Target, a bacterial tetratricopeptide repeat protein: MSEGEPLCQVGPCVSRTLGLLSHTMGNLDQAVKHFENALAFCRPAGFRPELAWTCCDYAETLRERDGEGDRAKAISLLDESLAISSELGMRP

Starting antibody Fv: VH: QVQLLESGGGLVQPGGSLRLSCAASGFTSNYDVSSWVRQAPGKGLEWVSGIYSDGETKYYADSVKGRFTISRDNSKNTLYLQMNSLRAEDTAVYYCARLTVDYFTGKIELYWGQGTLVTVSS VL: QSVLTQPPSASGTPGQRVTISCSGSSSNIGSNSVSWYQQLPGTAPKLLIYKNSNRYSGVPDRFSGSKSGTSASLAISGLQSEDEADYYCSATDSSLDIPVFGGGTKLTVL

Structure prediction before any mutation:
Amino acid sequence: MSEGEPLCQVGPCVSRTLGLLSHTMGNLDQAVKHFENALAFCRPAGFRPELAWTCCDYAETLRERDGEGDRAKAISLLDESLAISSELGMRP
Amino acid sequence: QVQLLESGGGLVQPGGSLRLSCAASGFTSNYDVSSWVRQAPGKGLEWVSGIYSDGETKYYADSVKGRFTISRDNSKNTLYLQMNSLRAEDTAVYYCARLTVDYFTGKIELYWGQGTLVTVSS
Amino acid sequence: QSVLTQPPSASGTPGQRVTISCSGSSSNIGSNSVSWYQQLPGTAPKLLIYKNSNRYSGVPDRFSGSKSGTSASLAISGLQSEDEADYYCSATDSSLDIPVFGGGTKLTVL
């Protein structure tokens, strides 16, 4: 639908941004919390490009943290991102 | 070009107050974590405080909580540190640092100011 | 007493490899990313390594970082006289909710 384009002006964009900043400064535990908030907003709202970016960032964060269950969740997130990217023609 | 310029350092008595500023110019990213890092003479580095580009997400070292306040004015691209109840132990060179990230690529860049000296002495 | 422990000094001769260790805990290095900084006398620190092992832009590939468990290591191969500096590790500590530095290591090039 037409008016989802300025995604950064809504809560999901804010939560992804906080996740990205936390990840950037190496606070992986806090980044995970922000990415979970972003997913909670993006999935019901159908913000497909933002959802795909969030899944990728979150998966990278989990790979770097490498705690219990993180690898399995990172794989699931990458699968979700690939599915979205395929829908949108964002892959080769 | 990208530049960070600190100001506001100087000599102050214990119990006094001082406000540091860090003016940023030439930045193209609106996504960053901006921080103050200090170094006492002959000593190591210490993260003092940081603030995210949202202007709301902040952190402080335990040694300064309740005495120092970090803030930013994104319209002026300026970072502040309000330092109250200063102690001799706060004597240091204070650096501002800006860690930027590209929203789409995740590429980071880290910039530093030249530092401003704060001396707390009777 | 730094939260992250580094040896206070290290040394090597030109052309050799030197490593600098950084020991922490599960609340910092064990859970969060490690960065390394170089500081030349009278200057601001410079980022060398972030995300445990990624070299910052413009940093020579003779600098490398690694992490294992609650410890991290900076390796400098092909040591040069201009590498003489102070080196700091850093990681966020999740229980303190702030990044912390190690105590620093003064590297001397003999």

The site is largely helical. Target residues Leu20, Leu21, Thr24 and Met25 form a mostly nonpolar patch, followed by a short loop at Gly26 and Asn27, and charged residues such as Arg16, Asp29, Asp57 and Glu64 also take part. Antibody residues are marked HC (heavy chain) or LC (light chain) and numbered sequentially along each chain; unmarked residues belong to the target. Each variant is compared with its parent, the best design up to that point. All structures and effects described here are computed predictions, and none has been checked by experiment.

Variant 1 carries HC T57R in CDR-H2, where the threonine only grazes Leu18. The mutation is predicted to destabilize the complex, and the parent is kept. No reliable binding pose emerges, so the contacts cannot show why the long, charged side chain is disfavored.

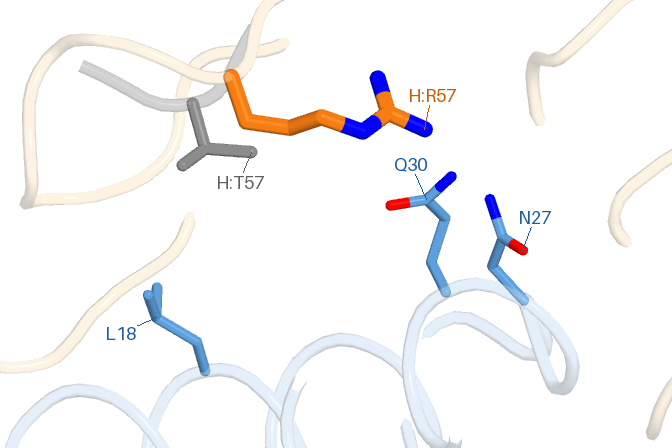
HC T57R with Leu18, Asn27 and Gln30; in the close-ups, the old side chain is gray, the new one orange and target residues blue. These views use one predicted model apiece and draw its polar contacts as dashes; some don't hold up in repeat predictions, and the text doesn't count them.

Variant 2 combines HC D54K and LC T92N. HC Asp54 makes marginal contact with Leu18, while LC Thr92, in CDR-L3, rests against Asn27. The pair is expected to hurt and is not retained. HC Lys54 reaches Val14 and LC Asn92 still meets Asn27, but HC Tyr52 loses Met25 and HC Val101 trades Thr24 for Leu21. Looser packing around Thr24 and Met25 may contribute, although the cost cannot be assigned to either mutation.

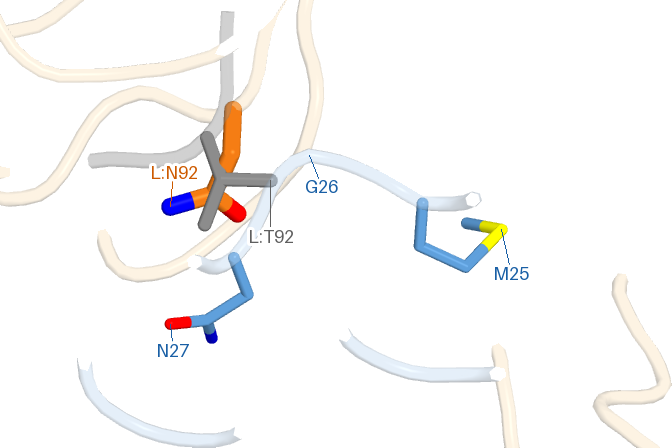
LC T92N with Met25, Gly26 and Asn27.

Variant 3 introduces LC T92R alone, again replacing the threonine that lies against Asn27. Strong destabilization is predicted, and the parent stands. The model finds no dependable pose. One possibility is that arginine is too long to sit comfortably where CDR-L3 approaches the target loop.

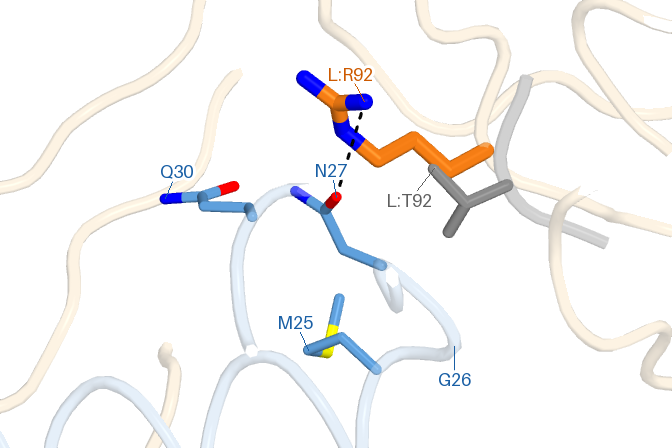
LC T92R with Met25, Gly26, Asn27 and Gln30.

Variant 4 pairs LC T92R, opposite Asn27, with HC V33A, which shortens a CDR-H1 valine in contact with Leu21 and Met25. This combination is expected to hurt badly and is discarded. The pose is again uncertain. Because the arginine alone has a similar effect, the result says little about the alanine.

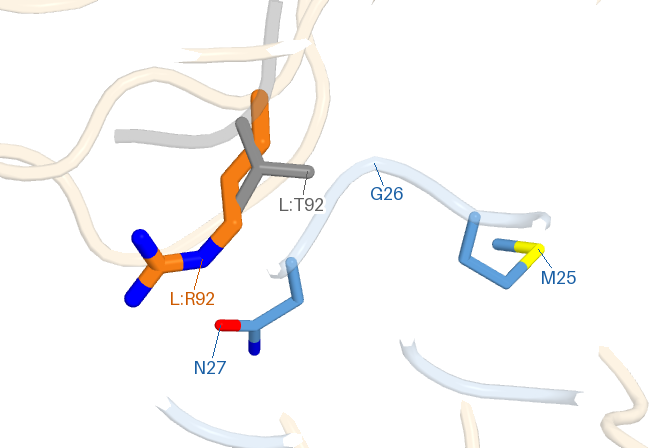
LC T92R, from the double mutant, with Met25, Gly26 and Asn27.

In variant 5, HC V33L lengthens the same valine over Leu21 and Met25. Predicted stability is essentially unchanged, so the parent remains. Leucine keeps both contacts while its neighbors readjust: HC Trp47 gains Met25, for example, and HC Tyr52 loses it. The patch appears to accept either branched aliphatic side chain.

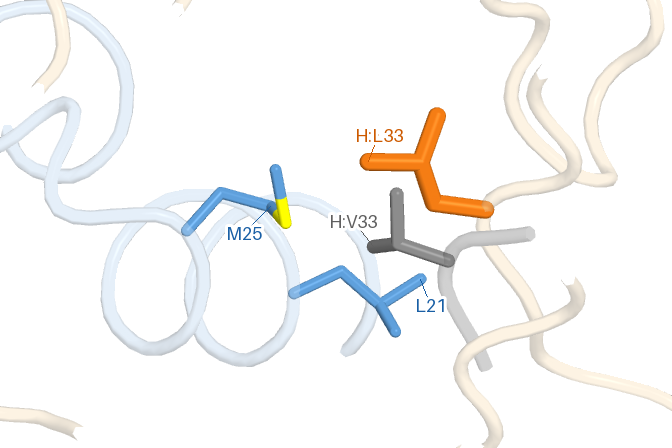
HC V33L with Leu21 and Met25.

Variant 6 carries HC D54T, replacing the aspartate that just brushes Leu18. The mutation is expected to make little difference and is not adopted. Threonine, with its methyl group, now sits against Leu18, but HC Leu99 loses Met25. The gain and loss may offset each other, and the negative charge seems dispensable.

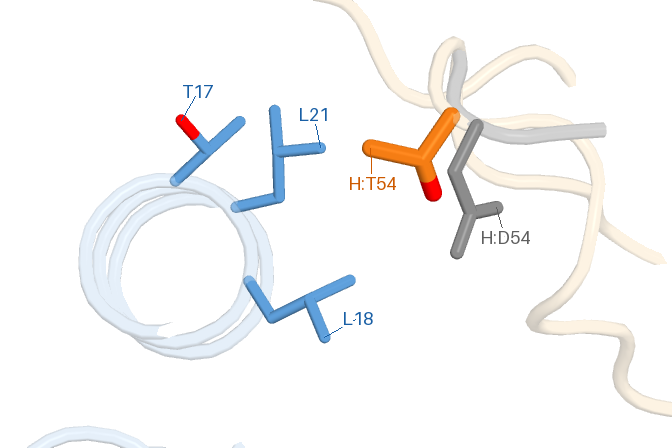
HC D54T with Thr17, Leu18 and Leu21.

Variant 7 alters CDR-H3 with HC V101I and HC F104L. The valine covers Leu20 and Thr24, and the phenylalanine lies against Trp53. Together the mutations are predicted to destabilize the complex, and neither is kept. HC Ile101 contacts Leu20 and Leu21, HC Leu104 has no lasting partner, and LC Pro99 loses Met25. Loss of the aromatic contact with Trp53 is a plausible cause, but is not tested separately.

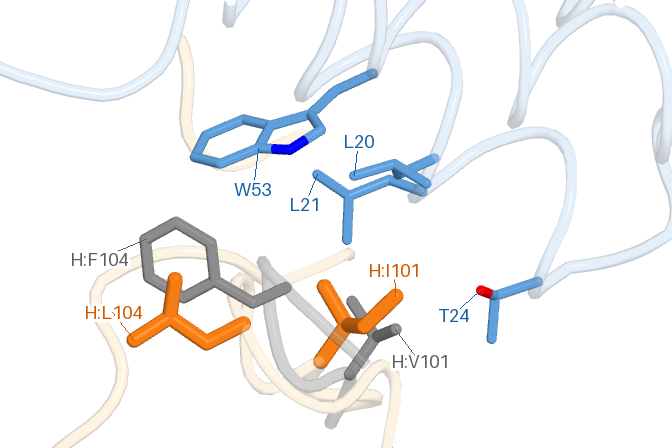
HC V101I and HC F104L with Leu20, Leu21, Thr24 and Trp53.

Variant 8 contains HC D32Y and LC S33D. HC Asp32 scarcely reaches Leu21, whereas LC Ser33, in CDR-L1, lies against Gly26, shares a backbone hydrogen bond with it and also hydrogen-bonds to Glu64. The changes are expected to hurt and are dropped. No convincing pose is obtained. An aspartate next to Glu64 could be repelled, though the bulky tyrosine might also be responsible.

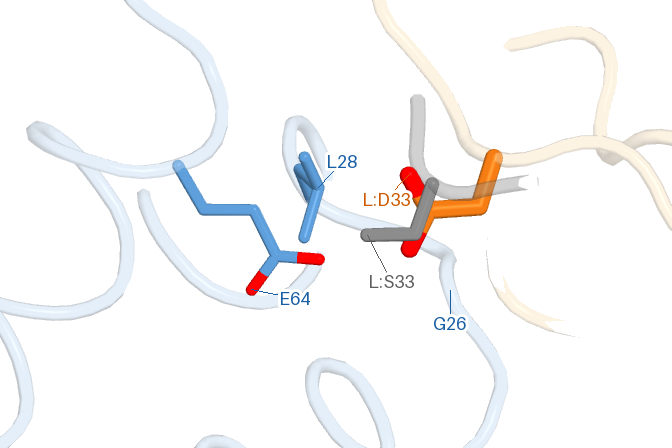
LC S33D with Gly26, Leu28 and Glu64.

In variant 9, HC Y31F removes the hydroxyl from a CDR-H1 ring that rests on Thr17. No appreciable change in stability is predicted, and the tyrosine stays. Phenylalanine keeps Thr17 and extends to Leu20 and Leu21, while HC Val101 gives up Leu20. This suggests that the hydroxyl matters little and that nonpolar packing is mostly redistributed.

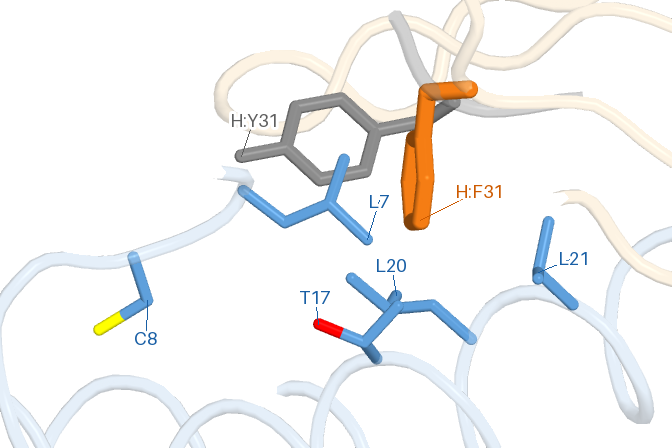
HC Y31F with Thr17, Leu20 and Leu21.

Variant 10 couples HC D32M, at the aspartate on the fringe of Leu21, with HC Y103F. HC Tyr103 leans on Arg16, forms a backbone hydrogen bond with it and hydrogen-bonds to Glu50. The prediction is a less stable complex, so the parent is retained. The pose shifts: HC Met32 settles on Leu21, and HC Phe103 leaves its polar partners for Thr17, Leu20 and Leu21. HC Tyr52 also loses its hydrogen bond to Ser22. The tyrosine hydroxyl may help position CDR-H3, but either mutation could drive the shift.

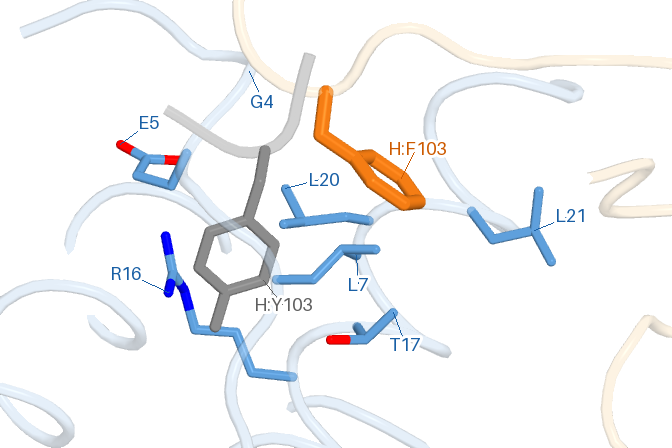
HC Y103F with Arg16, Thr17, Leu20 and Leu21.

Variant 11 carries HC Y59V, at a CDR-H2 tyrosine that lies against Met25. This mutation is expected to hurt severely and is rejected. No pose can be assigned with confidence. Aromatic rings pack well against methionine, and valine is probably too short to replace that surface.

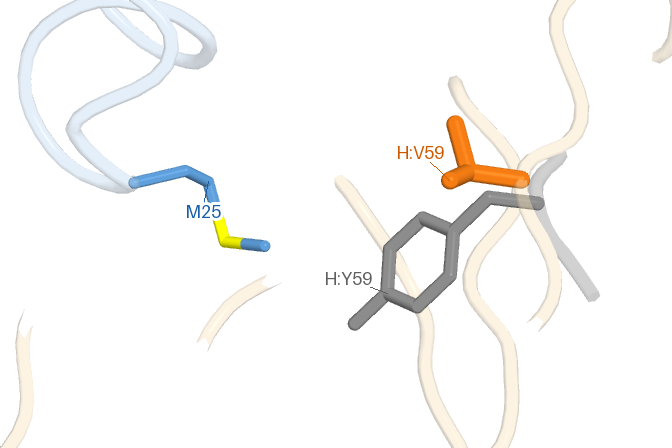
HC Y59V with Met25.

Variant 12 introduces LC S31R in CDR-L1, where the serine makes only glancing contact with Leu28, Asp29 and Arg65. The mutation is predicted to stabilize the complex, and this variant becomes the parent. The arginine lies along Asp29 and forms a salt bridge with it. Its length and positive charge probably let it engage a carboxylate that serine hardly reaches.

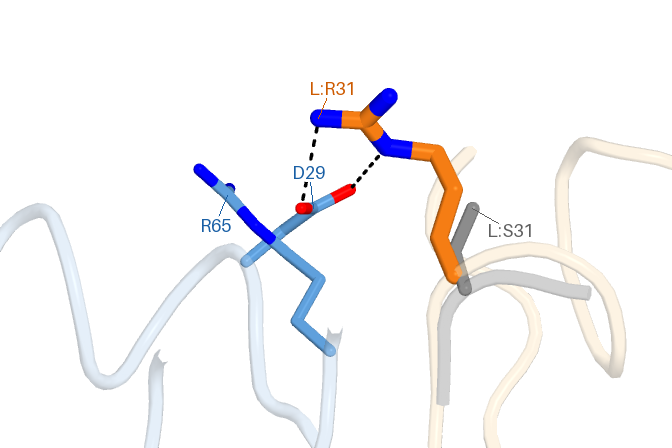
LC S31R with Asp29 and Arg65.

Variant 13 applies LC T92R to the new parent, in which the threonine touches Asn27 and hydrogen-bonds to the Met25 backbone. The change is expected to hurt, though less than before, and is left out. This time a pose is obtained, with the arginine against Gly26 and Asn27 but without the bond to Met25. Both this and the earlier results are consistent with a preference for a short hydroxyl-bearing side chain beside the loop.

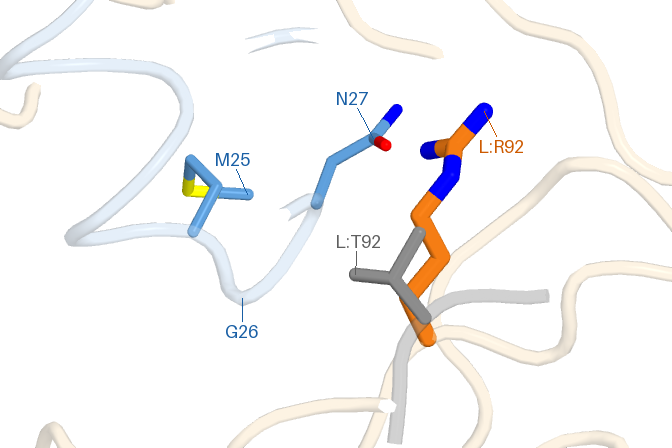
LC T92R, in the LC Arg31 background, with Met25, Gly26 and Asn27.

In variant 14, LC S33V replaces the serine that lies on Gly26 and hydrogen-bonds to its backbone and to Glu64. Stabilization is predicted, and the valine is carried forward. It forms neither hydrogen bond but packs among His23, Gly26, Leu28 and Glu64. Meanwhile HC Trp47 gains Met25, and HC Tyr52 switches its hydrogen bond from Ser22 to Gln30. Filling this space with a compact nonpolar group appears to be worth more than the serine's polar contacts.

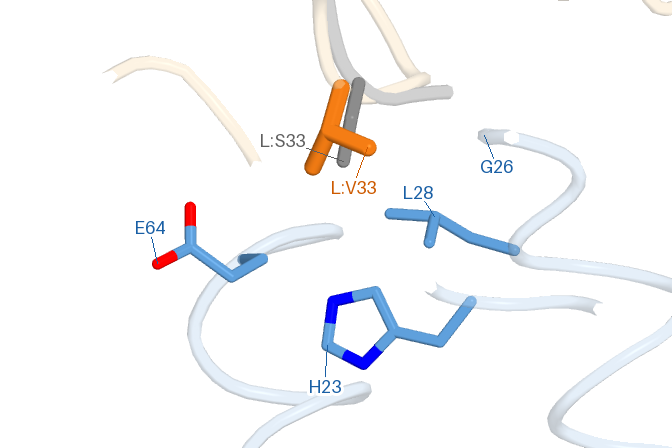
LC S33V with His23, Gly26, Leu28 and Glu64.

Variant 15 carries HC V33Y, at the heavy-chain valine spanning Leu21 and Met25. It is predicted to destabilize the complex markedly and is set aside. The tyrosine touches Met25 but not Leu21, and HC Tyr59 moves from Met25 to Gln30. A position that accommodates leucine seems too confined for this ring, which may displace its neighbors.

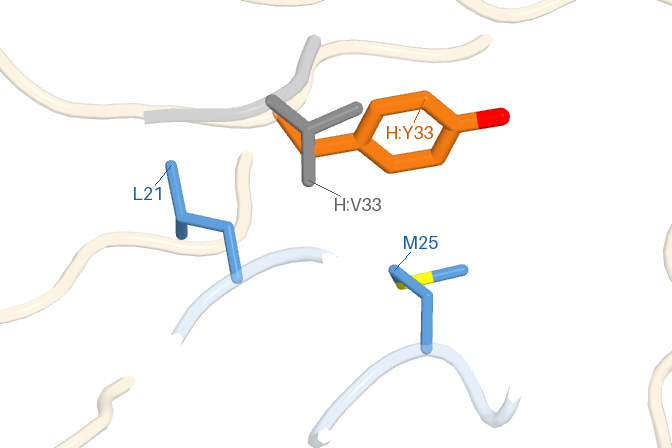
HC V33Y with Leu21 and Met25.

Variant 16 combines HC G106K and LC N32G. HC Gly106, in CDR-H3, is barely within reach of Leu20, while LC Asn32 contacts Gly26 and hydrogen-bonds to the Leu28 backbone. The pair is expected to help, and both mutations enter the parent. HC Lys106 lies along Leu20 and forms a salt bridge with Asp57, despite the nearby positive charge of Arg16. LC Gly32 makes little contact, and the adjacent LC Arg31 now touches Arg65. The salt bridge is an attractive explanation, but the glycine could also let CDR-L1 settle differently, and the two effects are not separated.

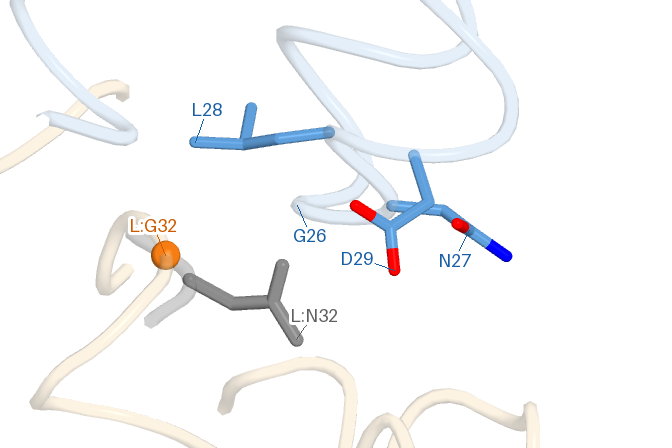
LC N32G with Gly26, Asn27, Leu28 and Asp29.

Variant 17 places HC V33Y in this updated parent, where the valine still contacts Leu21 and Met25. A large loss of stability is predicted, and the valine is retained. The tyrosine again misses Leu21, HC Tyr59 turns toward Gln30, and HC Thr57 loses a hydrogen bond to His34. The recurrence supports the inference of crowding.

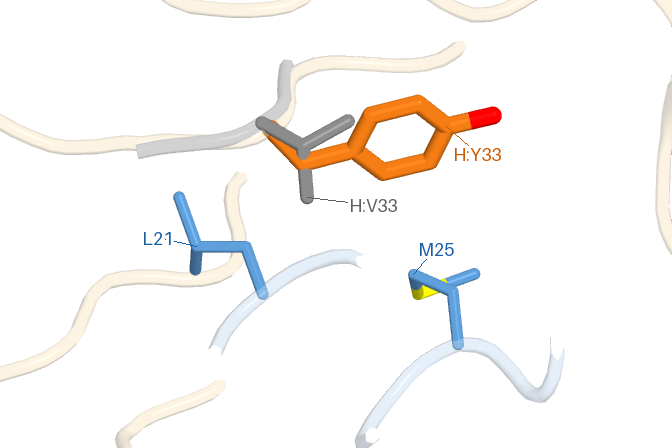
HC V33Y, in the HC Lys106 background, with Leu21 and Met25.

The best design overall is variant 16, which carries HC G106K with LC S31R, N32G and S33V. Its interface is modelled with confidence, and it is predicted to form a far more stable complex than the starting Fv.

Final sequence: VH: QVQLLESGGGLVQPGGSLRLSCAASGFTSNYDVSSWVRQAPGKGLEWVSGIYSDGETKYYADSVKGRFTISRDNSKNTLYLQMNSLRAEDTAVYYCARLTVDYFTKKIELYWGQGTLVTVSS VL: QSVLTQPPSASGTPGQRVTISCSGSSSNIGRGVVSWYQQLPGTAPKLLIYKNSNRYSGVPDRFSGSKSGTSASLAISGLQSEDEADYYCSATDSSLDIPVFGGGTKLTVL

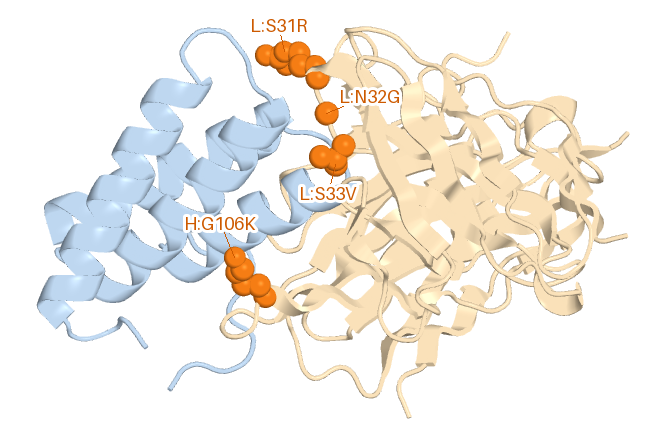
The final complex, with the target in pale blue, the binder in pale orange and side chains that differ from the start as orange spheres.

The predictions favor a closely fitted nonpolar core over Leu20, Leu21, Thr24 and Met25. It calls for valine or leucine at HC 33 and a large ring at HC 59, supported by HC Trp47, HC Tyr52, HC Leu99, HC Val101 and LC Pro99. Either tyrosine or phenylalanine serves at HC 31. HC Tyr103 and HC Phe104, toward Arg16 and Trp53, seem worth keeping, although each is changed only alongside another residue.

Around this core, the favored residues are a small nonpolar side chain at LC 33, threonine at LC 92, and long basic side chains that reach target carboxylates: LC Arg31 for Asp29 and, less certainly, HC Lys106 for Asp57, together with LC Gly32. Positive charge is not expected to help everywhere, and arginine is disfavored at both HC 57 and LC 92. The predictions also argue against tyrosine at HC 33, shortening HC 59 to valine and, tentatively, an acidic residue at LC 33 beside Glu64.